Engineer: The surface this nanobody covers on the N-glycosidase YbiA is mostly helical, with hydrophobic side chains lying among charged ones and a few loops alongside.

The target is: MSLIKFYRNNDSYGYLSNFAPYGFSLGDVFWPTVEHYFQAAKFLDQTVKLSILQTQSPMEAAKTGRDRRNKLRDDWESIKDDVMRVAVFNKFSQNKEIGQLLLATNDAHLVEHTSNDSYWADGGDGSGKNMLGLILMETRELLKIQLIK

The starting nanobody is: EVQLVESGGGVVQPGGSLRLSCAASGFTLRYHSMYWYRQAAGIERELIASILIGDTTVYVKSVKGRFTISRDNSENTMYLQMNSLRAEDTGLYYCAKRIPHAGSGGGSLRSDFYYWGQGTLVTVSS

The two are predicted to dock like this:
């Protein structure tokens, strides 16, 4: 049993980061990163969604998505995990090189390691929910199931 | 309160077809990932199909091309169209939805991370 901790998109496991430049298509829209999609999905207002899509970096997408002047959809907390699931799945299924890298982690426990986030990440001290790590491991299993089962 | 109610199971001959329904209440189905699992006697539940936000669908290899997952958002209902049924498809079929914010360990397929329906029985026999 191995443990993989990741955070920055320029580390050896940086392809696991939502900021990593592995885009994907959903419908007729190409999303440059998981972060762009995740932040845009917070809003029903199409003008806000477009402004996030057009940001030059995932950092700017995140900044726009946290702007309180934009009205957050009422059901955001109930859907945010499924929003992350569809984005992460399409990122790895549409980018074969990192799909193979994710599969190569086998059964390793994947942890987003940062003190900056206790929901998506481990909170730095391991107390966080690590929901991104869980969704990455779910995605790994879905990719295996499509190949083997 | 989240509730899932499966229906449409029955007895069918090999090569036949069935359509299962999963009526959902307590949430708006179109905004959530939904799953079909099946359970043969003496075996743990296995994921067979999922439909994610948008039109992303995932199938296990043994049902791909034979089963089609879909949903009707106006009826808040998910479907599983099962064609070319085989004896090994016999089992109890469940629809499932992830509990929000659930999970804290390895393995995303733990049964305590989902809301489940009661199941609908499919029997494929000659």
């Amino acid at each position: 049993m191995s443990l993989i901790k990741f955070y920055r998109n320029n580390d050896s496991y940086g392809y696991l980061s939502n900021f990593a430049p592995y885009g994907f298509s959903l419908g007729d829209v190409f999303w440059p990163t998981v972060e762009h999609y995740f932040q845009a999905a917070k809003f029903l207002d199409q003008t806000v969604k477009l402004s996030i899509l057009q940001t030059q970096s995932p950092m700017e997408a995140a900044k726009t998505g946290r702007d309180r002047r934009n009205k957050l959809r009422d059901d955001w907390e109930s859907i945010k995990d499924d929003v992350m699931r569809v984005a992460v799945f399409n990122k790895f299924s549409q980018n074969k090189e990192i799909g193979q890298l994710l599969l190569a982690t086998n059964d390793a426990h994947l942890v987003e390691h940062t003190s900056n986030d206790s929901y998506w990440a481990d909170g730095g001290d391991g107390s966080g929910k690590n929901m991104l790590g869980l969704i990455l491991m779910e995605t790994r299993e879905l990719l295996k199931i499509q190949l083997i089962k | 309160e989240v509730q899932l109610v499966e229906s449409g199971g029955g007895v069918v001959q090999p090569g036949g077809s069935l359509r299962l329904s999963c009526a959902a209440s307590g949430f708006t189905l179109r905004y959530h990932s939904m799953y079909w699992y099946r359970q043969a006697a003496g075996i743990e539940r296995e994921l067979i199909a999922s439909i994610l936000i948008g039109d992303t669908t995932v199938y296990v290899k043994s049902v791909k091309g034979r089963f089609t997952i879909s949903r009707d958002n106006s009826e808040n209902t998910m479907y599983l169209q099962m064609n070319s049924l085989r004896a090994e498809d016999t089992g109890l079929y469940y629809c499932a939805k992830r509990i929000p914010h659930a999970g804290s360990g390895g393995g995303s397929l733990r049964s305590d991370f989902y809301y489940w329906g009661q199941g609908t029985l499919v029997t494929v026999s000659s």

Analyst: All structures and outcomes here are computed predictions, and none is measured. Numbering runs sequentially along each chain, without an antibody scheme. Each mutant is made from and compared with the template, the best design so far.

Engineer: Does T56Y in the binder's CDR2 tend to improve or spoil predicted binding?

Analyst: It tends to spoil it. T56 rests against target F89 and hydrogen-bonds to target N90. The mutant has no reliable pose, but tyrosine may be too long to keep that bond.

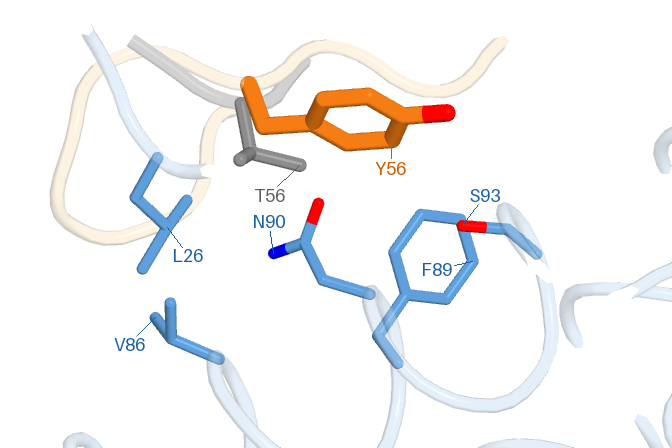
T56Y near target F89 and N90, with the old side chain gray, the new one orange and target residues blue. These views use one predicted model apiece and draw its polar contacts as dashes; some don't hold up in repeat predictions, and the text doesn't count them.

Engineer: Is T56I expected to bind worse?

Analyst: Yes, worse, and its placement is uncertain. Isoleucine keeps threonine's branching but lacks the hydroxyl. Both replacements suggest that a small polar group suits the spot beside target N90.

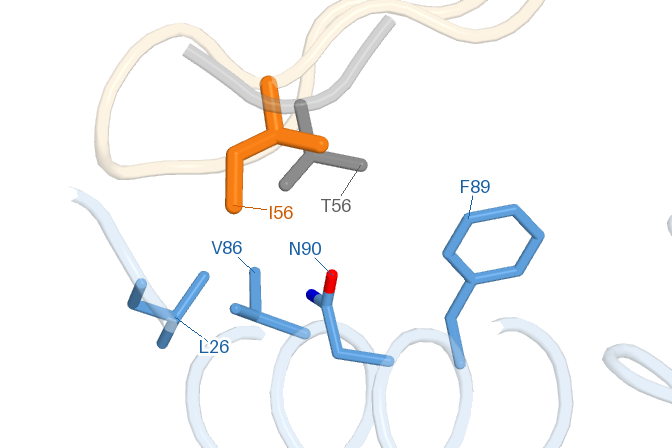
T56I with target V86, F89 and N90.

Engineer: Tell me what V58E+Y59F, also in CDR2, does to predicted affinity.

Analyst: It lowers it. V58 lies against target F89 and Q146, while Y59 only grazes that glutamine. A charge beside the phenylalanine could be costly, but the new contacts are unresolved and either mutation could be responsible.

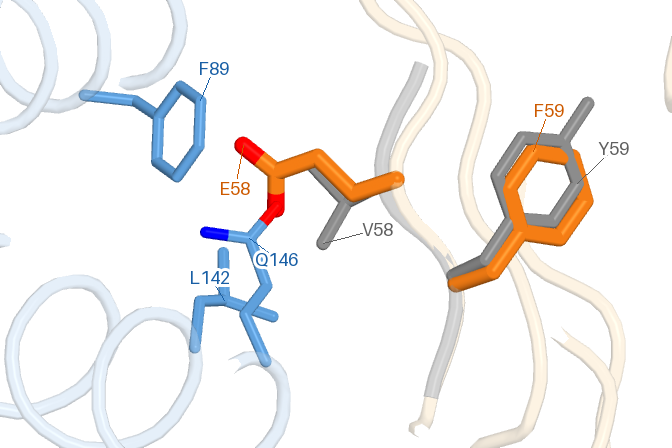
V58E+Y59F laid onto the template's pose, with target F89, L142 and Q146.

Engineer: Is T56Y+V58S modelled as a stronger binder?

Analyst: No, a weaker one, with no dependable pose. Both original residues touch target F89, so the pair may disturb the cover over that ring. T56Y is already unfavorable alone, leaving serine's share unknown.

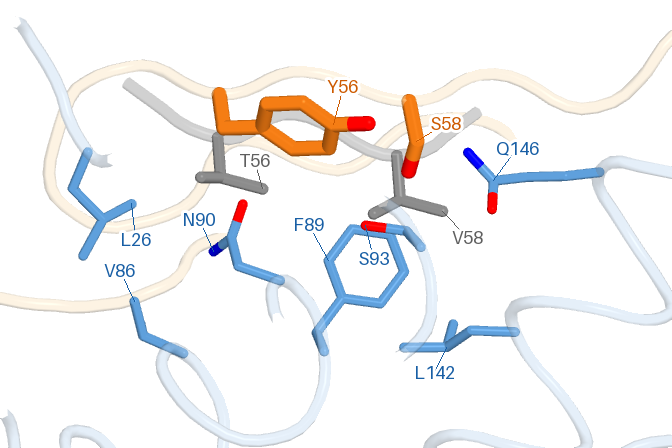
T56Y+V58S with target F89, N90, L142 and Q146.

Engineer: Would H101W in CDR3 improve or spoil binding?

Analyst: It is predicted to spoil it. H101 leans on target Y119 and hydrogen-bonds to it, while its backbone bonds to target D81. The mutant cannot be placed reliably, but a larger ring with no acceptor nitrogen may not reproduce that arrangement.

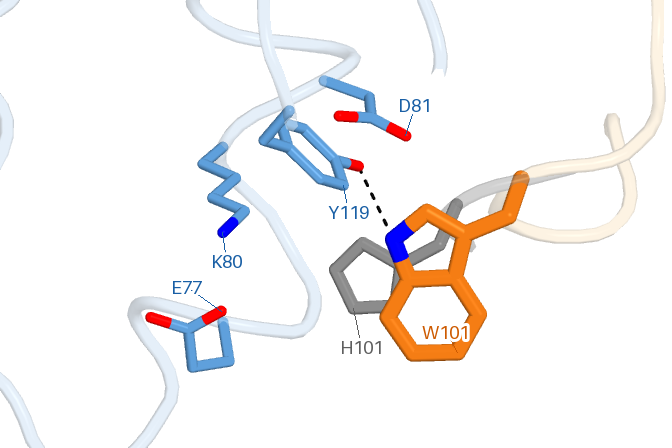
H101W with target E77, K80, D81 and Y119.

Engineer: Is Y31I+G105H going to bind worse in the predictions?

Analyst: Yes, worse. In CDR1, Y31 lies against target R73 and I79, and in CDR3, G105 just brushes target L134. Losing either the broad ring or glycine's flexibility could matter, though the mutant's geometry is unclear.

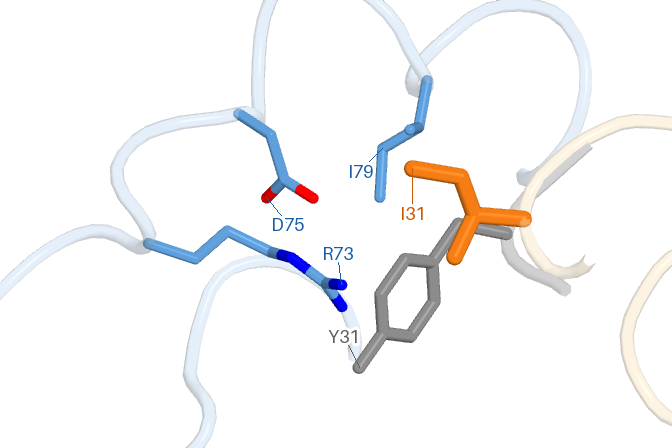
Y31I with target R73, D75 and I79.

Engineer: What does H32K in CDR1 do to affinity?

Analyst: It lowers the computed affinity. H32 contacts target I79 and hydrogen-bonds to target D82. Lysine could in principle pair with that acid, yet no trustworthy pose emerges. The compact ring may matter more than a positive charge.

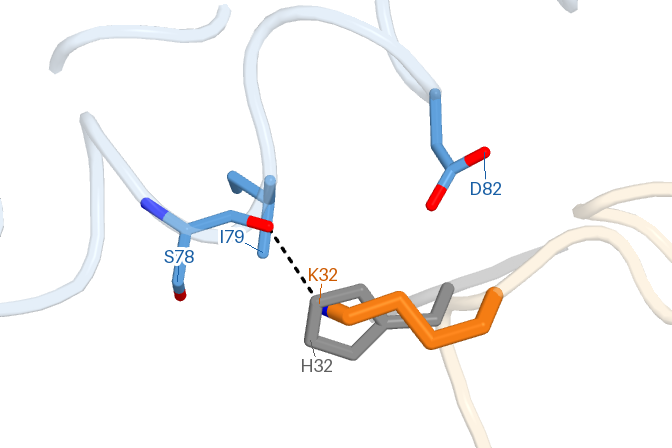
H32K with target S78, I79 and D82.

Engineer: Does L52V in CDR2 make a stronger predicted binder?

Analyst: No, a weaker one. L52 reaches target V86 and F89, a hydrophobic patch well suited to leucine. The shorter valine may leave a gap, although its contacts are undetermined.

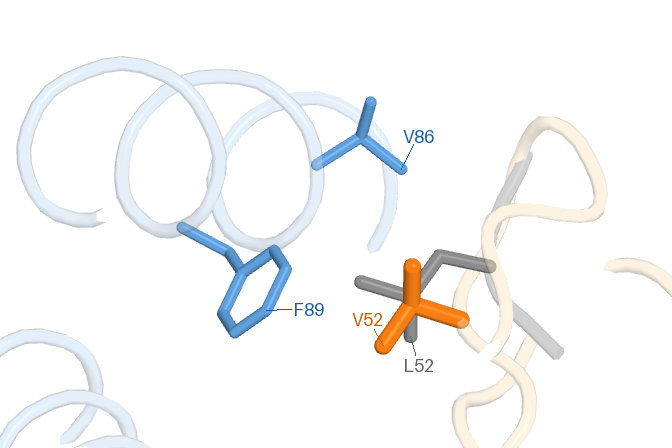
L52V with target V86 and F89.

Engineer: Does L52V+S108T tend to help or harm modelled binding?

Analyst: It tends to harm it, and the pose is unsettled. Besides shortening the leucine, this adds a methyl group to CDR3's S108, which sits against target E138. Threonine does not rescue L52V, and its own effect is unknown.

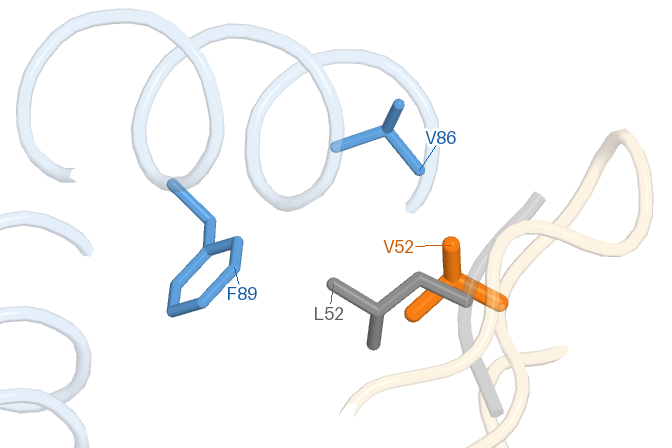
The L52V mutation of the pair, with target V86 and F89.

Engineer: Is R98W in CDR3 expected to bind worse?

Analyst: Yes, worse. R98 has mixed surroundings, forming a salt bridge with target E138 while pressing against the like-charged target R85. Tryptophan cannot keep the bridge and may be too bulky, but there is no firm pose to check.

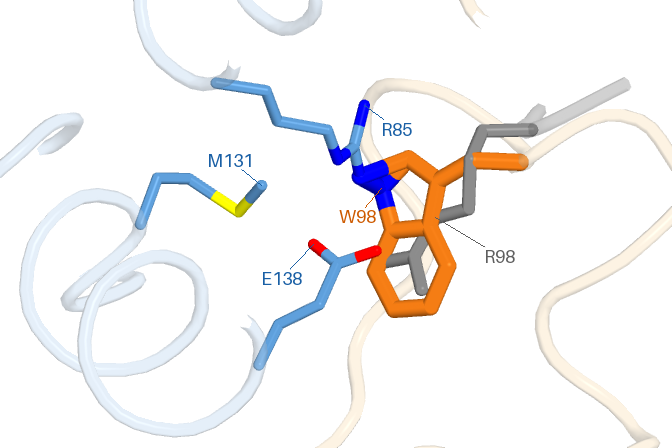
R98W with target R85, M131 and E138.

Engineer: Tell me what R98Y does to computed affinity.

Analyst: It lowers it, again without a clear placement. Tyrosine also removes both the repulsion from target R85 and the attraction to target E138. Trading the charge for a large ring seems a poor exchange.

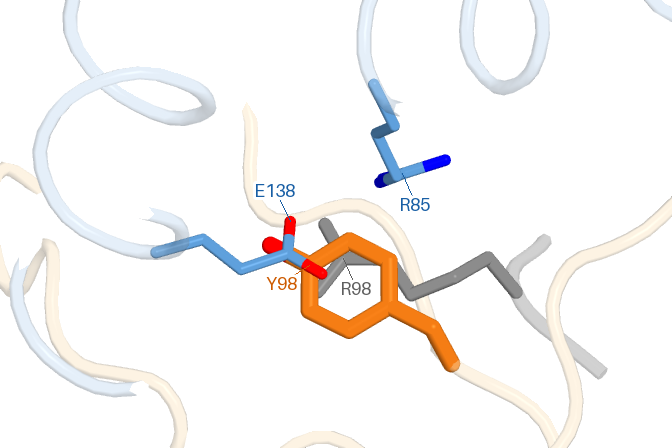
R98Y with target R85 and E138.

Engineer: Is V58Y+S104K a stronger binder?

Analyst: No, it is predicted to be weaker. V58 fits against target F89 and Q146, whereas CDR3's S104 only skims target K129 and L134. Tyrosine might crowd its neighbors, or the two lysines might repel. The uncertain pose cannot settle which.

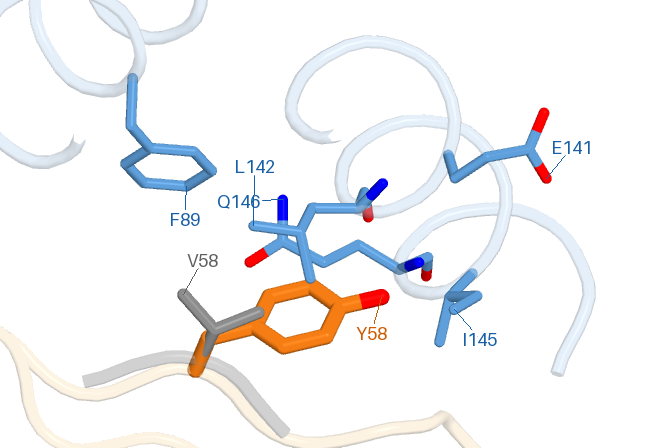
V58Y laid onto the template's pose, with target F89, L142, I145 and Q146.

Engineer: Does R98P improve or spoil predicted binding?

Analyst: It improves it greatly, and this mutant becomes the template. Proline still touches target R85, without the charge repulsion. The salt bridge to target E138 goes, as does binder S108's packing there. Since the aromatic replacements also remove the charge, proline's compactness or backbone restraint probably contributes.

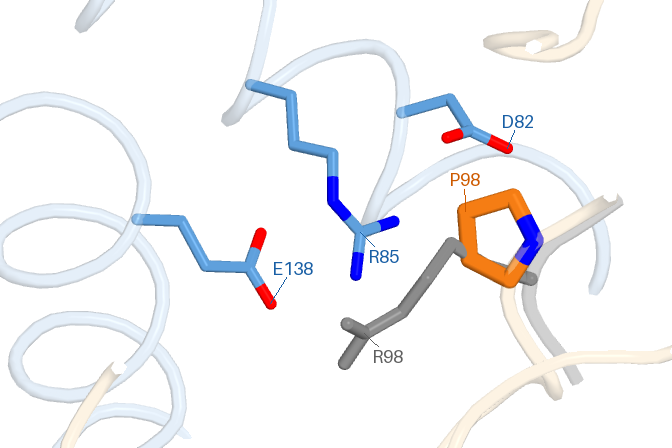
R98P with target D82, R85 and E138.

Engineer: On that template, is V58Y+S104F expected to bind worse?

Analyst: Yes, far worse, with no credible pose. Rings replace V58, beside target F89 and Q146, and S104, which hardly reaches target L134. Both mutants containing V58Y fare badly, consistent with crowding, but both also enlarge binder position 104.

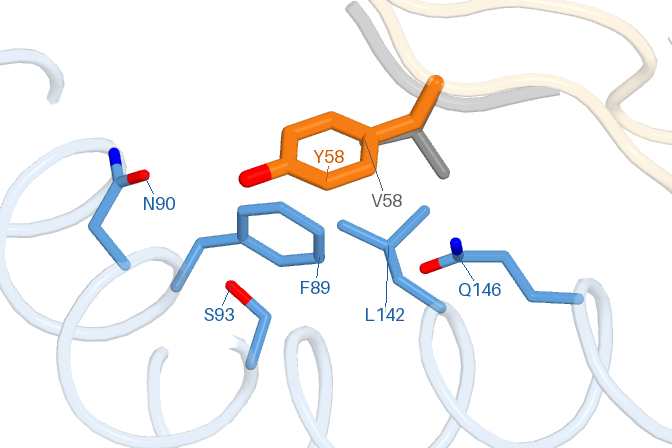
V58Y laid onto the template's pose, with target F89, N90, L142 and Q146.

Engineer: What does I53S in CDR2 do to modelled affinity?

Analyst: It raises it, so I53S joins R98P in the template. Isoleucine contacts target D82, V83 and V86. Serine gives up the valines but stays against D82 and hydrogen-bonds to its backbone. A small polar residue plausibly suits this acidic neighborhood better.

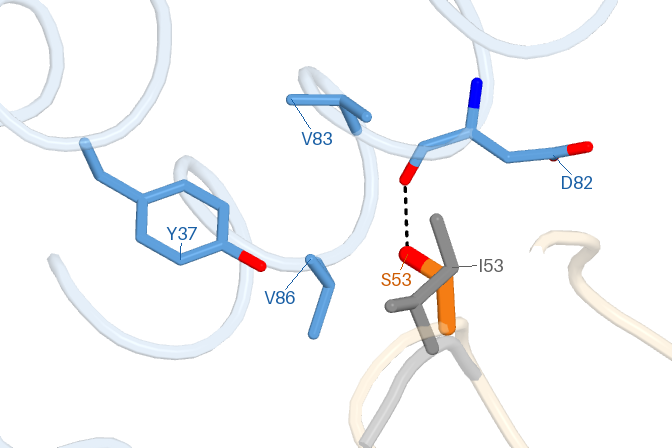
I53S with target D82, V83 and V86.

Engineer: Is P98R+G107N, both in CDR3, predicted to be a stronger binder?

Analyst: Yes, stronger, and both mutations are kept. R98 regains its salt bridge to target E138, along with the like charge of target R85 nearby. G107 grazes target L134, M137 and E138, and N107 only the leucine.

Elsewhere, binder V58 gains packing with target L142, binder S108 returns to target E138, and binder K61 adds a backbone bond to target I145. Packing is lost between binder S53 and target D82, and between binder L109 and target L142. The local contacts do not explain why restoring arginine is now compatible with a gain. The loop may settle differently, but neither mutation can be credited alone.

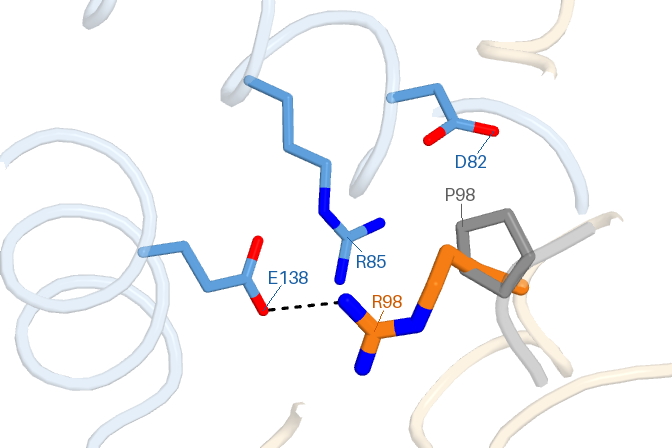
P98R with target D82, R85 and E138.

Engineer: Which design ranks best overall?

Analyst: That last mutant, which amounts to the start plus I53S+G107N. It is predicted to bind far better than the start, with a confidently modelled interface.

Its sequence is: EVQLVESGGGVVQPGGSLRLSCAASGFTLRYHSMYWYRQAAGIERELIASILSGDTTVYVKSVKGRFTISRDNSENTMYLQMNSLRAEDTGLYYCAKRIPHAGSGGNSLRSDFYYWGQGTLVTVSS

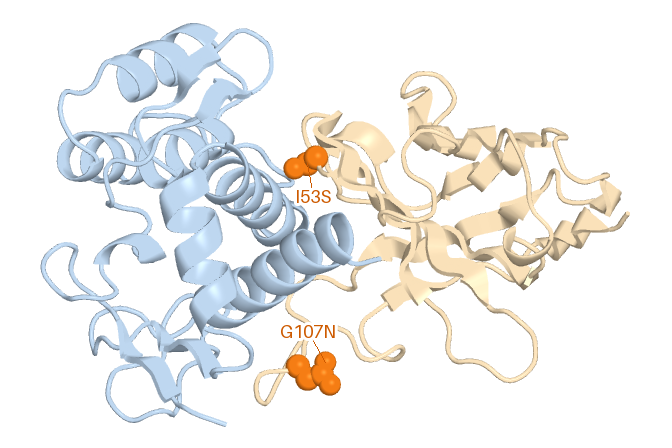
The final complex, with the target pale blue, the binder pale orange and the I53S and G107N side chains as orange spheres.

Engineer: What does this target want from a binder?

Analyst: The predictions favor hydrogen-bonding partners around target D82, supplied by binder H32, S33 and S53, with binder Y31's ring over target R73 and I79. Around target F89, they favor the binder's aliphatic L52 and V58, plus T56, whose hydroxyl can reach target N90. Binder H101 offers a polar ring to target Y119, while framework residues K61 and S62 make backbone bonds to target K149.

Binder position 98 appears to depend on context: proline is favored in the starting background, while the best design has arginine alongside S53 and N107. The predictions disfavor large aromatics at 98, tryptophan at 101, lysine at 32, valine at 52, and tyrosine or isoleucine at 56. They also argue for keeping Y31 and V58, though that evidence comes only from paired mutations.